The target is a nuclear transport factor 2 family protein from Chloroflexota.

Target sequence: MDYLQQVNMVEDYLKSLNNFDLDQYLLLFTPDCVVNDPYGSAEFRGENGQRKFFTGMTETWHFFEMRTDSVYPGGNDRLAVRWSVSGTAKNAKTAEFSGISVFQFAGDKISRLDAYWHLGNMLAQIRE

Starting minibinder: DDDDDDDDDAKKAAAKKIAKKLIKLARKTDDEELKDELYTAAIFVYSRYFGFWNAVQFLLNFR

The two are predicted to dock like this:
Amino acid sequence: MDYLQQVNMVEDYLKSLNNFDLDQYLLLFTPDCVVNDPYGSAEFRGENGQRKFFTGMTETWHFFEMRTDSVYPGGNDRLAVRWSVSGTAKNAKTAEFSGISVFQFAGDKISRLDAYWHLGNMLAQIRE
Amino acid sequence: DDDDDDDDDAKKAAAKKIAKKLIKLARKTDDEELKDELYTAAIFVYSRYFGFWNAVQFLLNFR
Repeated sequence: MDYLQQVNMVEDYLKSLNNFDLDQYLLLFTPDCVVNDPYGSAEFRGENGQRKFFTGMTETWHFFEMRTDSVYPGGNDRLAVRWSVSGTAKNAKTAEFSGISVFQFAGDKISRLDAYWHLGNMLAQIRE
Repeated sequence: DDDDDDDDDAKKAAAKKIAKKLIKLARKTDDEELKDELYTAAIFVYSRYFGFWNAVQFLLNFR
């Protein structure tokens, strides 16, 4: 997968989250993909893991808009992405936060995703 | 019948109980950095068995 294809895959990932499109989201991952988001929390493995992550996200947020701020190449098999999110949680509180994710690819799919962001900063905006 | 889930159910119940205690401590903590650490710990403890966004929902719905 070349750099432009990798960038397009990341954009498809963001679009699936922003549109709350579970079917598009699940198509992006290898069968044994591992997601750590945020890194340090429990990881999500395989299709069941990706479904659980996505369902949890859509049950937390009324509105979720993630965008790419910067993209950095990592050779043949990975891409580092700086991103930003604007969201409205189901409790009507809003959050603005940003982070960095490293996407690893196998074939034409995502095989690993490690996301790094300030959990405490996001929680402070939506907790009581 | 999910009889092999009894051990997992005990671990889930313990994690939920610990997360509740951490949230209650965080609410009582005036130091914002310690408060933040306690909430983060609650999320990680709960996430181990229930998933990250489920932990966030648990915190947001906790009374």

All structures and outcomes here are computed predictions, and none is an experimental measurement.

The first mutant carries I43V and R48E. Binder Ile43, in helix 2, rests against target Leu119 and Leu123, while Arg48 grazes target Ala42. Per the model, the pair probably boosts affinity, and this becomes the running best. Val43 and Glu48 keep the same partners, so the contacts do not explain the gain.

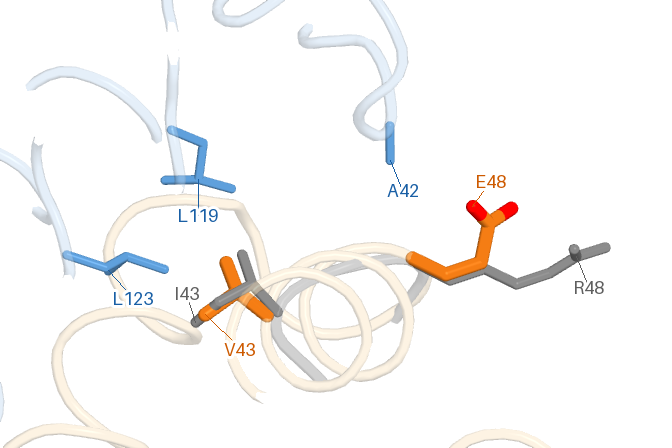
I43V and R48E near target Ala42, Leu119 and Leu123, with old side chains gray, new ones orange and target residues blue. The close-ups each come from a single predicted structure, whose polar contacts are dashed; the description keeps to bonds found in a majority of the models.

F44L and W53I replace binder Phe44, which touches target Ser41 and Leu119, and Trp53 of helix 3, which nestles among target Phe53, Gly56, Met57, Thr60, Trp61 and Met122. Predicted association is strongly disfavored relative to the running best. Ile53 reaches only target Phe44 and Gly56, Leu44 hardly meets its partners, and hydrogen bonds to target Lys52 and Gly56 disappear. Isoleucine is probably too small for the largely hydrophobic pocket that tryptophan fills.

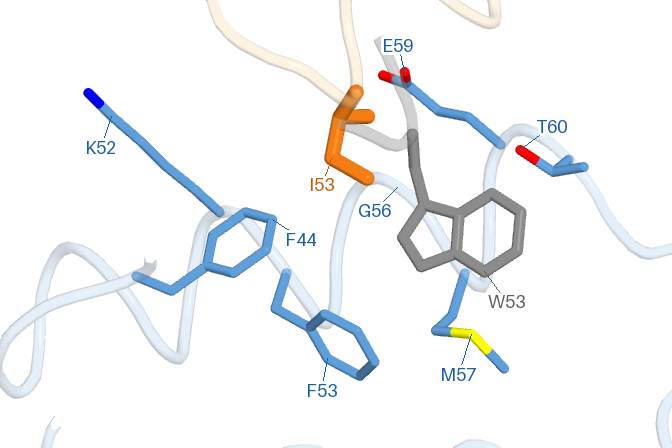
W53I with target Phe44, Phe53, Gly56, Met57 and Thr60.

V43F and L60V alter binder Val43, against target Leu119 and Leu123, and Leu60 of helix 3, against target Ile126 and Arg127. Carrying both, the binder forms a weaker predicted interaction than the running best. Phe43 keeps its partners, Val60 trades target Arg127 for Asn91, and a backbone hydrogen bond to target Lys52 is lost. Either the added bulk or the shorter reach could unsettle the fit.

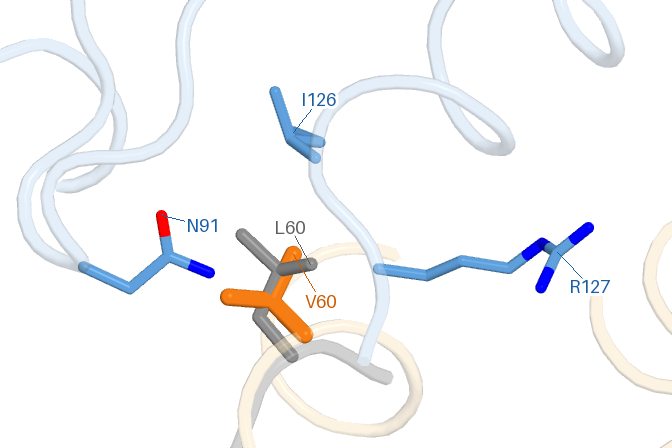
L60V with target Asn91, Ile126 and Arg127.

The next mutant combines E48D, F52Y and L60I. Binder Phe52, in helix 3, sits among target Pro38, Phe44, Trp117 and Leu119; Glu48 grazes target Ala42, and Leu60 meets target Ile126 and Arg127. The prediction: a far worse binder. No reliable bound arrangement emerges. Burying a tyrosine hydroxyl among nonpolar groups may be costly, but that change is not isolated.

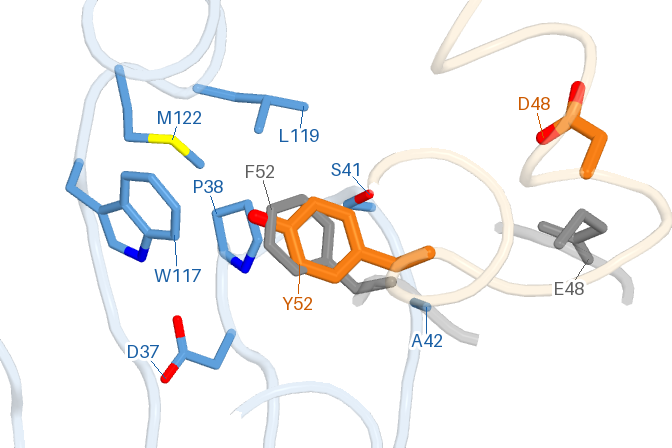
F52Y and E48D with target Pro38, Ala42, Trp117 and Leu119.

S47R, E48L and F52L alter binder Ser47, which skims target Ser41 and Ala42, its neighbor Glu48, and Phe52 in its nonpolar pocket. Per the model, they probably lower affinity sharply. Arg47 hydrogen-bonds to target Ser41 and Ala42, Leu48 stays peripheral, and Leu52 picks up target Asp37 but loses target Phe44. The backbone bond to target Lys52 also goes. The new polar contacts may not repay the loss of the aromatic ring.

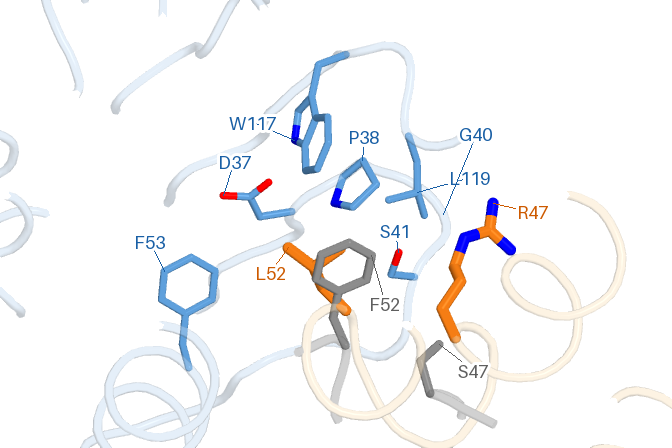
F52L and S47R with target Asp37, Pro38, Ser41, Trp117 and Leu119.

D36N, F44L and N54Y come together. Binder Asp36, in helix 2, forms a salt bridge with target Arg127; binder Phe44 touches target Ser41 and Leu119; and Asn54, in helix 3, only brushes target Lys52, Gly56 and Glu59. Predicted association is favored over the running best, and all three carry forward. Asn36 hydrogen-bonds to target Arg127, and Leu44 keeps the same partners. Tyr54 lies against target Lys52 and Gly56, bonding to the latter's backbone, while binder Trp53 gains a backbone hydrogen bond to target Thr60. Fuller coverage of this target helix plausibly helps, though the credit cannot be divided.

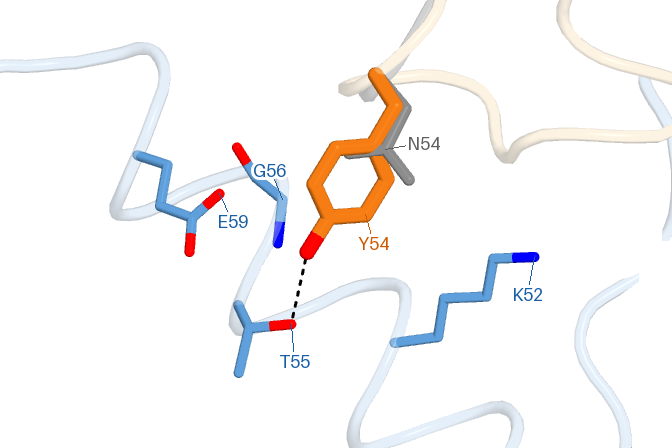
N54Y with target Lys52, Thr55, Gly56 and Glu59.

E48A and F52Y replace binder Glu48, near target Ala42, and Phe52, among target Pro38, Phe44, Trp117 and Leu119. Carrying them, the binder forms a much weaker modelled interaction than the running best. Ala48 still grazes its partner, but Tyr52 loses target Phe44, and binder Trp53 loses target Met122 and its bond to Thr60. The hydroxyl may push both aromatic residues out of place.

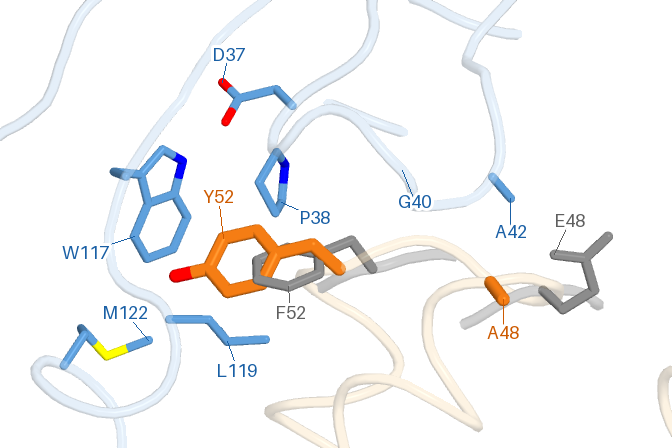
F52Y and E48A with target Pro38, Ala42, Trp117, Leu119 and Met122.

W53L and L59D change binder Trp53, whose pocket includes target Phe53, Met57, Trp61 and Trp117, and Leu59 of helix 3, which leans on target Leu123. The computed result: a far worse binder. The model cannot place it on the target with confidence. An underfilled pocket and a charge facing a nonpolar surface are both plausible causes.

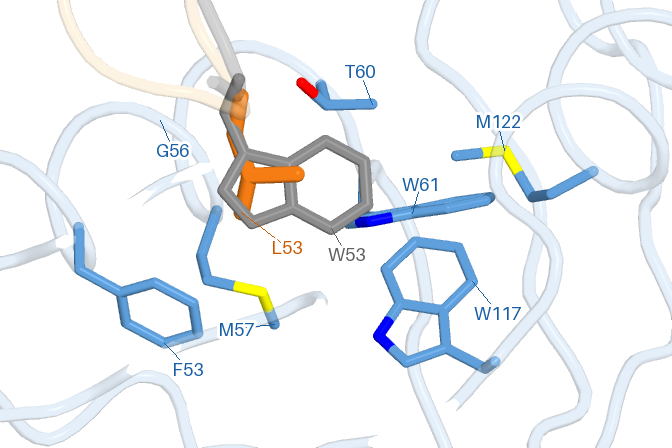
W53L with target Phe53, Met57, Trp61, Trp117 and Met122.

E32D and L44M alter binder Glu32 of helix 2, salt-bridged to target Arg127, and Leu44, against target Ser41 and Leu119. Per the model, they probably leave affinity about the same, and neither is kept. The shorter Asp32 has no lasting contact, while Met44 takes over leucine's partners. This suggests that the bridge contributes little and that methionine can stand in at position 44.

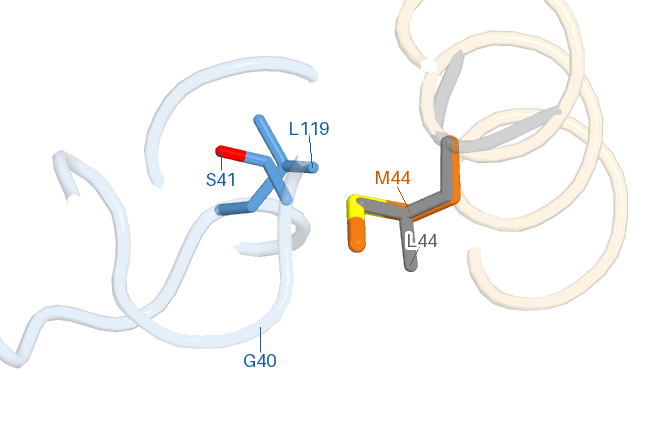
L44M with target Gly40, Ser41 and Leu119.

Y39D and Y54K replace binder Tyr39 of helix 2, lying against target Arg127, and Tyr54, against target Lys52 and Gly56. Predicted association is disfavored relative to the running best. Asp39 forms a salt bridge with target Arg127 and Lys54 with target Glu59, but Tyr54's contacts vanish, as does binder Trp53's bond to target Thr60. Surface ion pairs compete with water and may be worth less than the ring packing they replace.

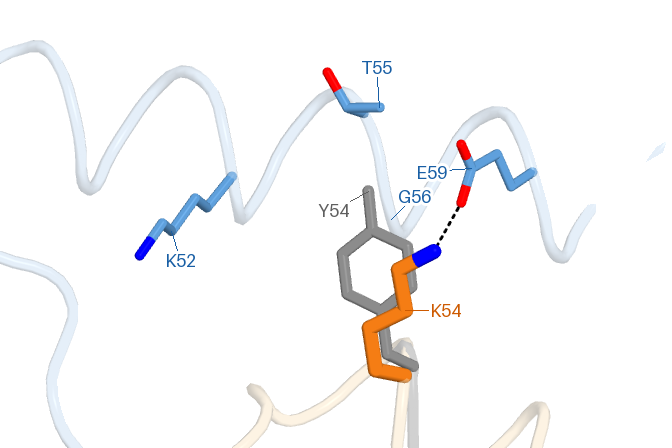
Y54K with target Lys52, Thr55, Gly56 and Glu59.

S47E, Y54A and L60H affect binder Ser47, skimming target Ser41 and Ala42; Tyr54, on target Lys52 and Gly56; and Leu60, on target Ile126 and Arg127. Carrying these, the binder is expected to interact far more weakly than the running best. Its placement is too uncertain to read contacts from. Removing the ring and making position 60 more polar could each cost packing.

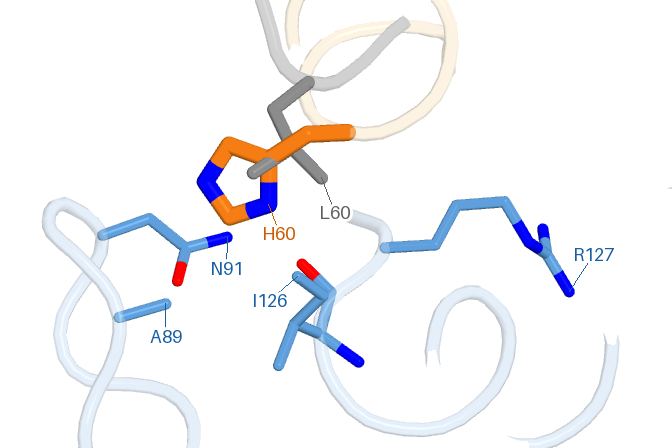
L60H with target Ala89, Asn91, Ile126 and Arg127.

E48M and L59K replace binder Glu48, at the edge of target Ala42, and Leu59, on target Leu123. The prediction: a much worse binder. Met48 remains marginal, whereas Lys59 leaves target Leu123 and lies beside target Arg127. Exchanging a hydrophobic contact for repulsion between positive charges is the likely problem.

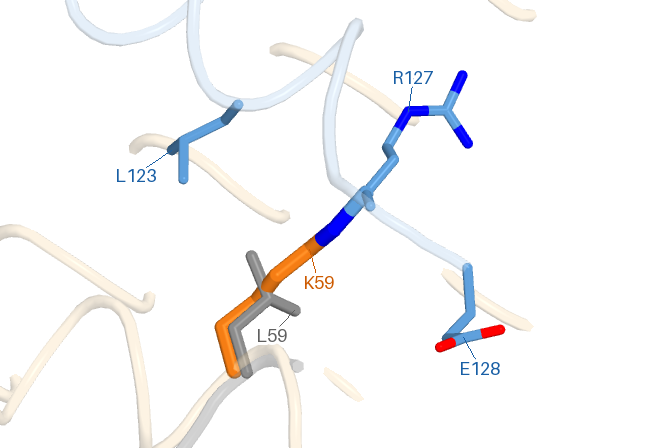
L59K with target Leu123, Arg127 and Glu128.

L44F and L59Y put rings in place of binder Leu44, on target Ser41 and Leu119, and Leu59, on target Leu123. Per the model, they probably lower affinity greatly. Yet binder Phe44 adds target Gly40, and Tyr59 hydrogen-bonds to target Arg127 and the Leu123 backbone, so the contacts do not explain the drop. Earlier running bests tolerate phenylalanine at 44, which casts more suspicion on Tyr59.

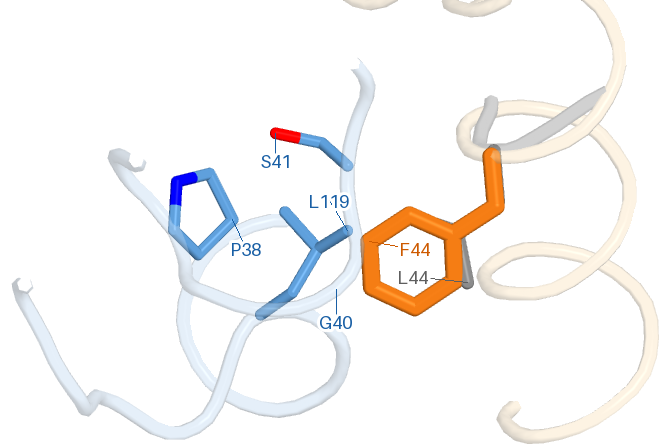
L44F with target Pro38, Gly40, Ser41 and Leu119.

T40V and Q57S change binder Thr40 of helix 2, touching target Leu119, and Gln57 of helix 3, which touches target Glu59 and hydrogen-bonds to target Gly56 and Thr60. Modelled association is favored over the running best, so both are kept. Val40 stays on target Leu119, Ser57 gives up the hydrogen bonds, and binder Val56 leaves target Leu123. Binder Asn36 now bonds to the backbone of target Gly120 and presses against Ala124 and Arg127. Valine may suit its nonpolar partner better, or the smaller serine may let helix 2 settle closer.

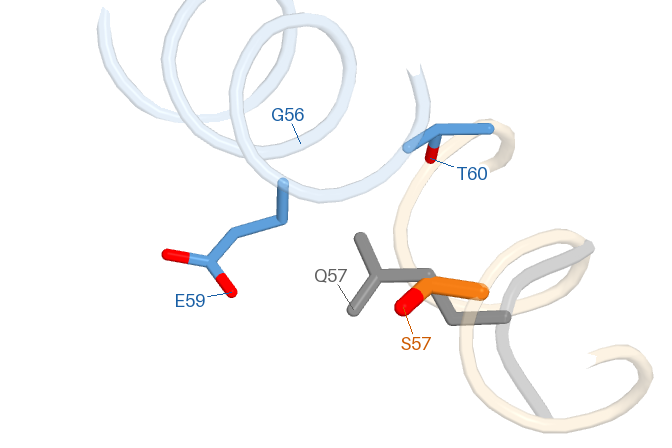
Q57S with target Gly56, Glu59 and Thr60.

E32T and Y49W alter binder Glu32, paired with target Arg127, and Tyr49 of helix 2, which makes a backbone hydrogen bond to target Lys52. Carrying them, the binder forms a weaker predicted interaction than the running best. Trp49 preserves that bond, but Thr32 loses the salt bridge and binder Asn36 loses its newly gained contacts. Since the E32D mutant tolerates losing the bridge, the shift around Asn36 may matter more.

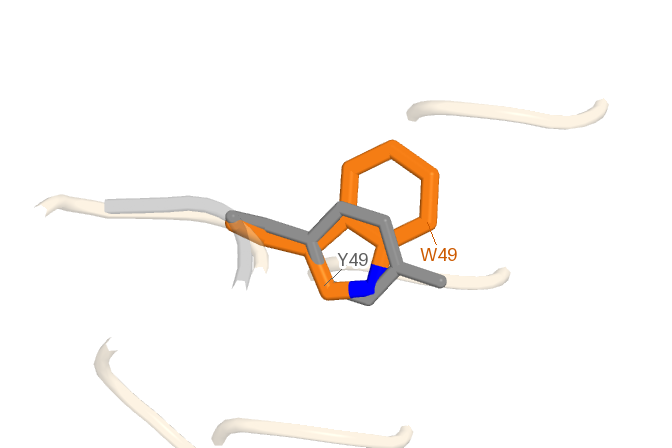
Y49W, with no target residue near enough to be drawn.

A14L, N36T and L59V change binder Ala14, away from the interface in helix 1; Asn36, engaging target Gly120, Ala124 and Arg127; and Leu59, on target Leu123. The computed result: a worse binder. Leu14 and Val59 have no lasting target contact, and Thr36 keeps a hydrogen bond to target Arg127 but not to Gly120. The shorter side chains at 36 and 59 probably lack the reach.

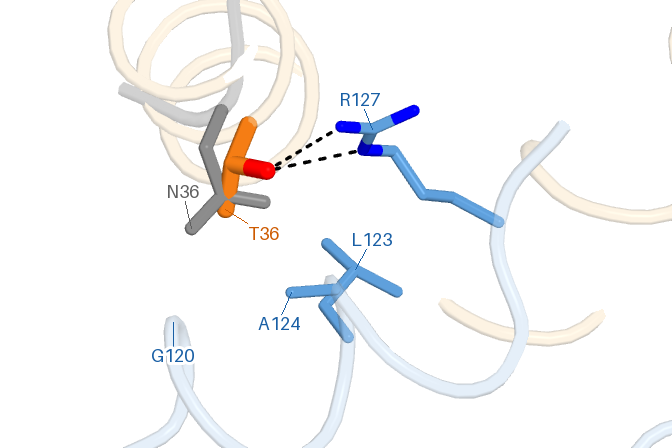
N36T with target Gly120, Leu123, Ala124 and Arg127.

Y49F and L60E replace binder Tyr49, backbone-bonded to target Lys52, and Leu60, now against target Asn91 and Ile126. Per the model, the pair probably lowers affinity substantially. Phe49 retains the bond, while Glu60 keeps target Asn91 and loses Ile126. A carboxylate is likely a poor partner for that hydrophobic side chain.

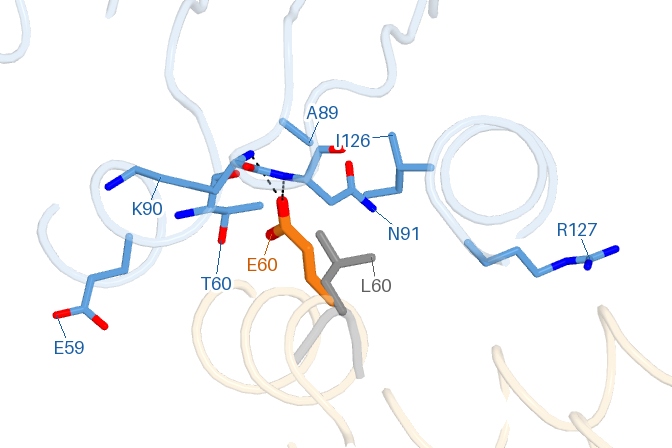
L60E with target Asn91, Ile126 and Arg127.

S47V and Y54D alter binder Ser47, skimming target Ser41 and Ala42, and Tyr54, which now spans target Lys52, Thr55, Gly56 and Glu59 and hydrogen-bonds to Thr55. Predicted association is heavily disfavored relative to the running best. Val47 only brushes target Ser41, Asp54 holds no steady contact, and binder Val40 and Tyr49 lose their links to target Leu119 and Lys52. Losing the ring, and placing an acid near target Glu59, may loosen the wider interface.

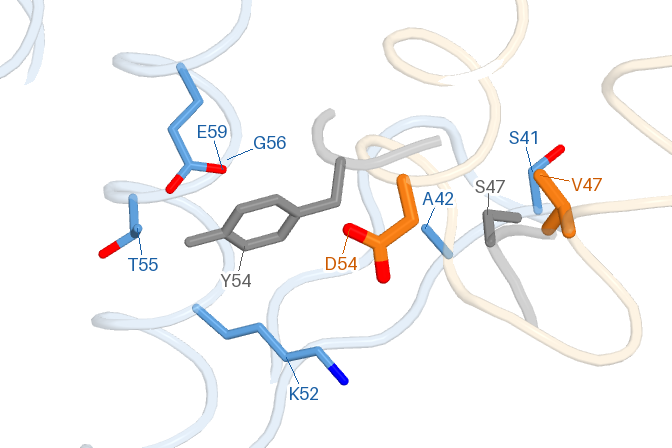
Y54D and S47V with target Ser41, Ala42, Lys52, Thr55, Gly56 and Glu59.

The overall best is the T40V and Q57S mutant, which inherits D36N, I43V, F44L, R48E and N54Y. It is predicted to bind far better than the start, with a confidently modelled interface.

Final sequence: DDDDDDDDDAKKAAAKKIAKKLIKLARKTDDEELKNELYVAAVLVYSEYFGFWYAVSFLLNFR

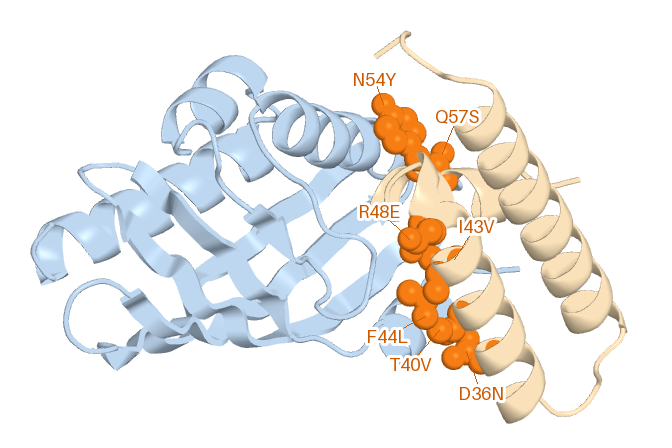
The final complex, with the target pale blue, the binder pale orange and side chains that differ from the start as orange spheres.

The predictions favor an aromatic core on binder helix 3: Phe52 against target Pro38, Phe44, Trp117 and Leu119; Trp53 in the pocket lined by target Phe53, Met57, Trp61 and Met122; and Tyr54 along the target helix from Lys52 to Glu59. They favor leucines at binder 59 and 60, facing target Leu123 and Ile126. On helix 2, they favor modest aliphatic side chains at 40, 43 and 44 over target Leu119 and Leu123, and asparagine at 36 to reach target Gly120 and Arg127. A small serine suffices at binder 57.

Mutants that shrink the core rings, add a hydroxyl at 52, or put charged, shorter or aromatic residues at 59 or 60 all fare worse in the predictions, even when they gain salt bridges or hydrogen bonds. Those replacing binder Ser47 or Glu48 also fare poorly, though always alongside a change at one of those key positions. Every mutant combines changes, so each preference for a single position remains an inference.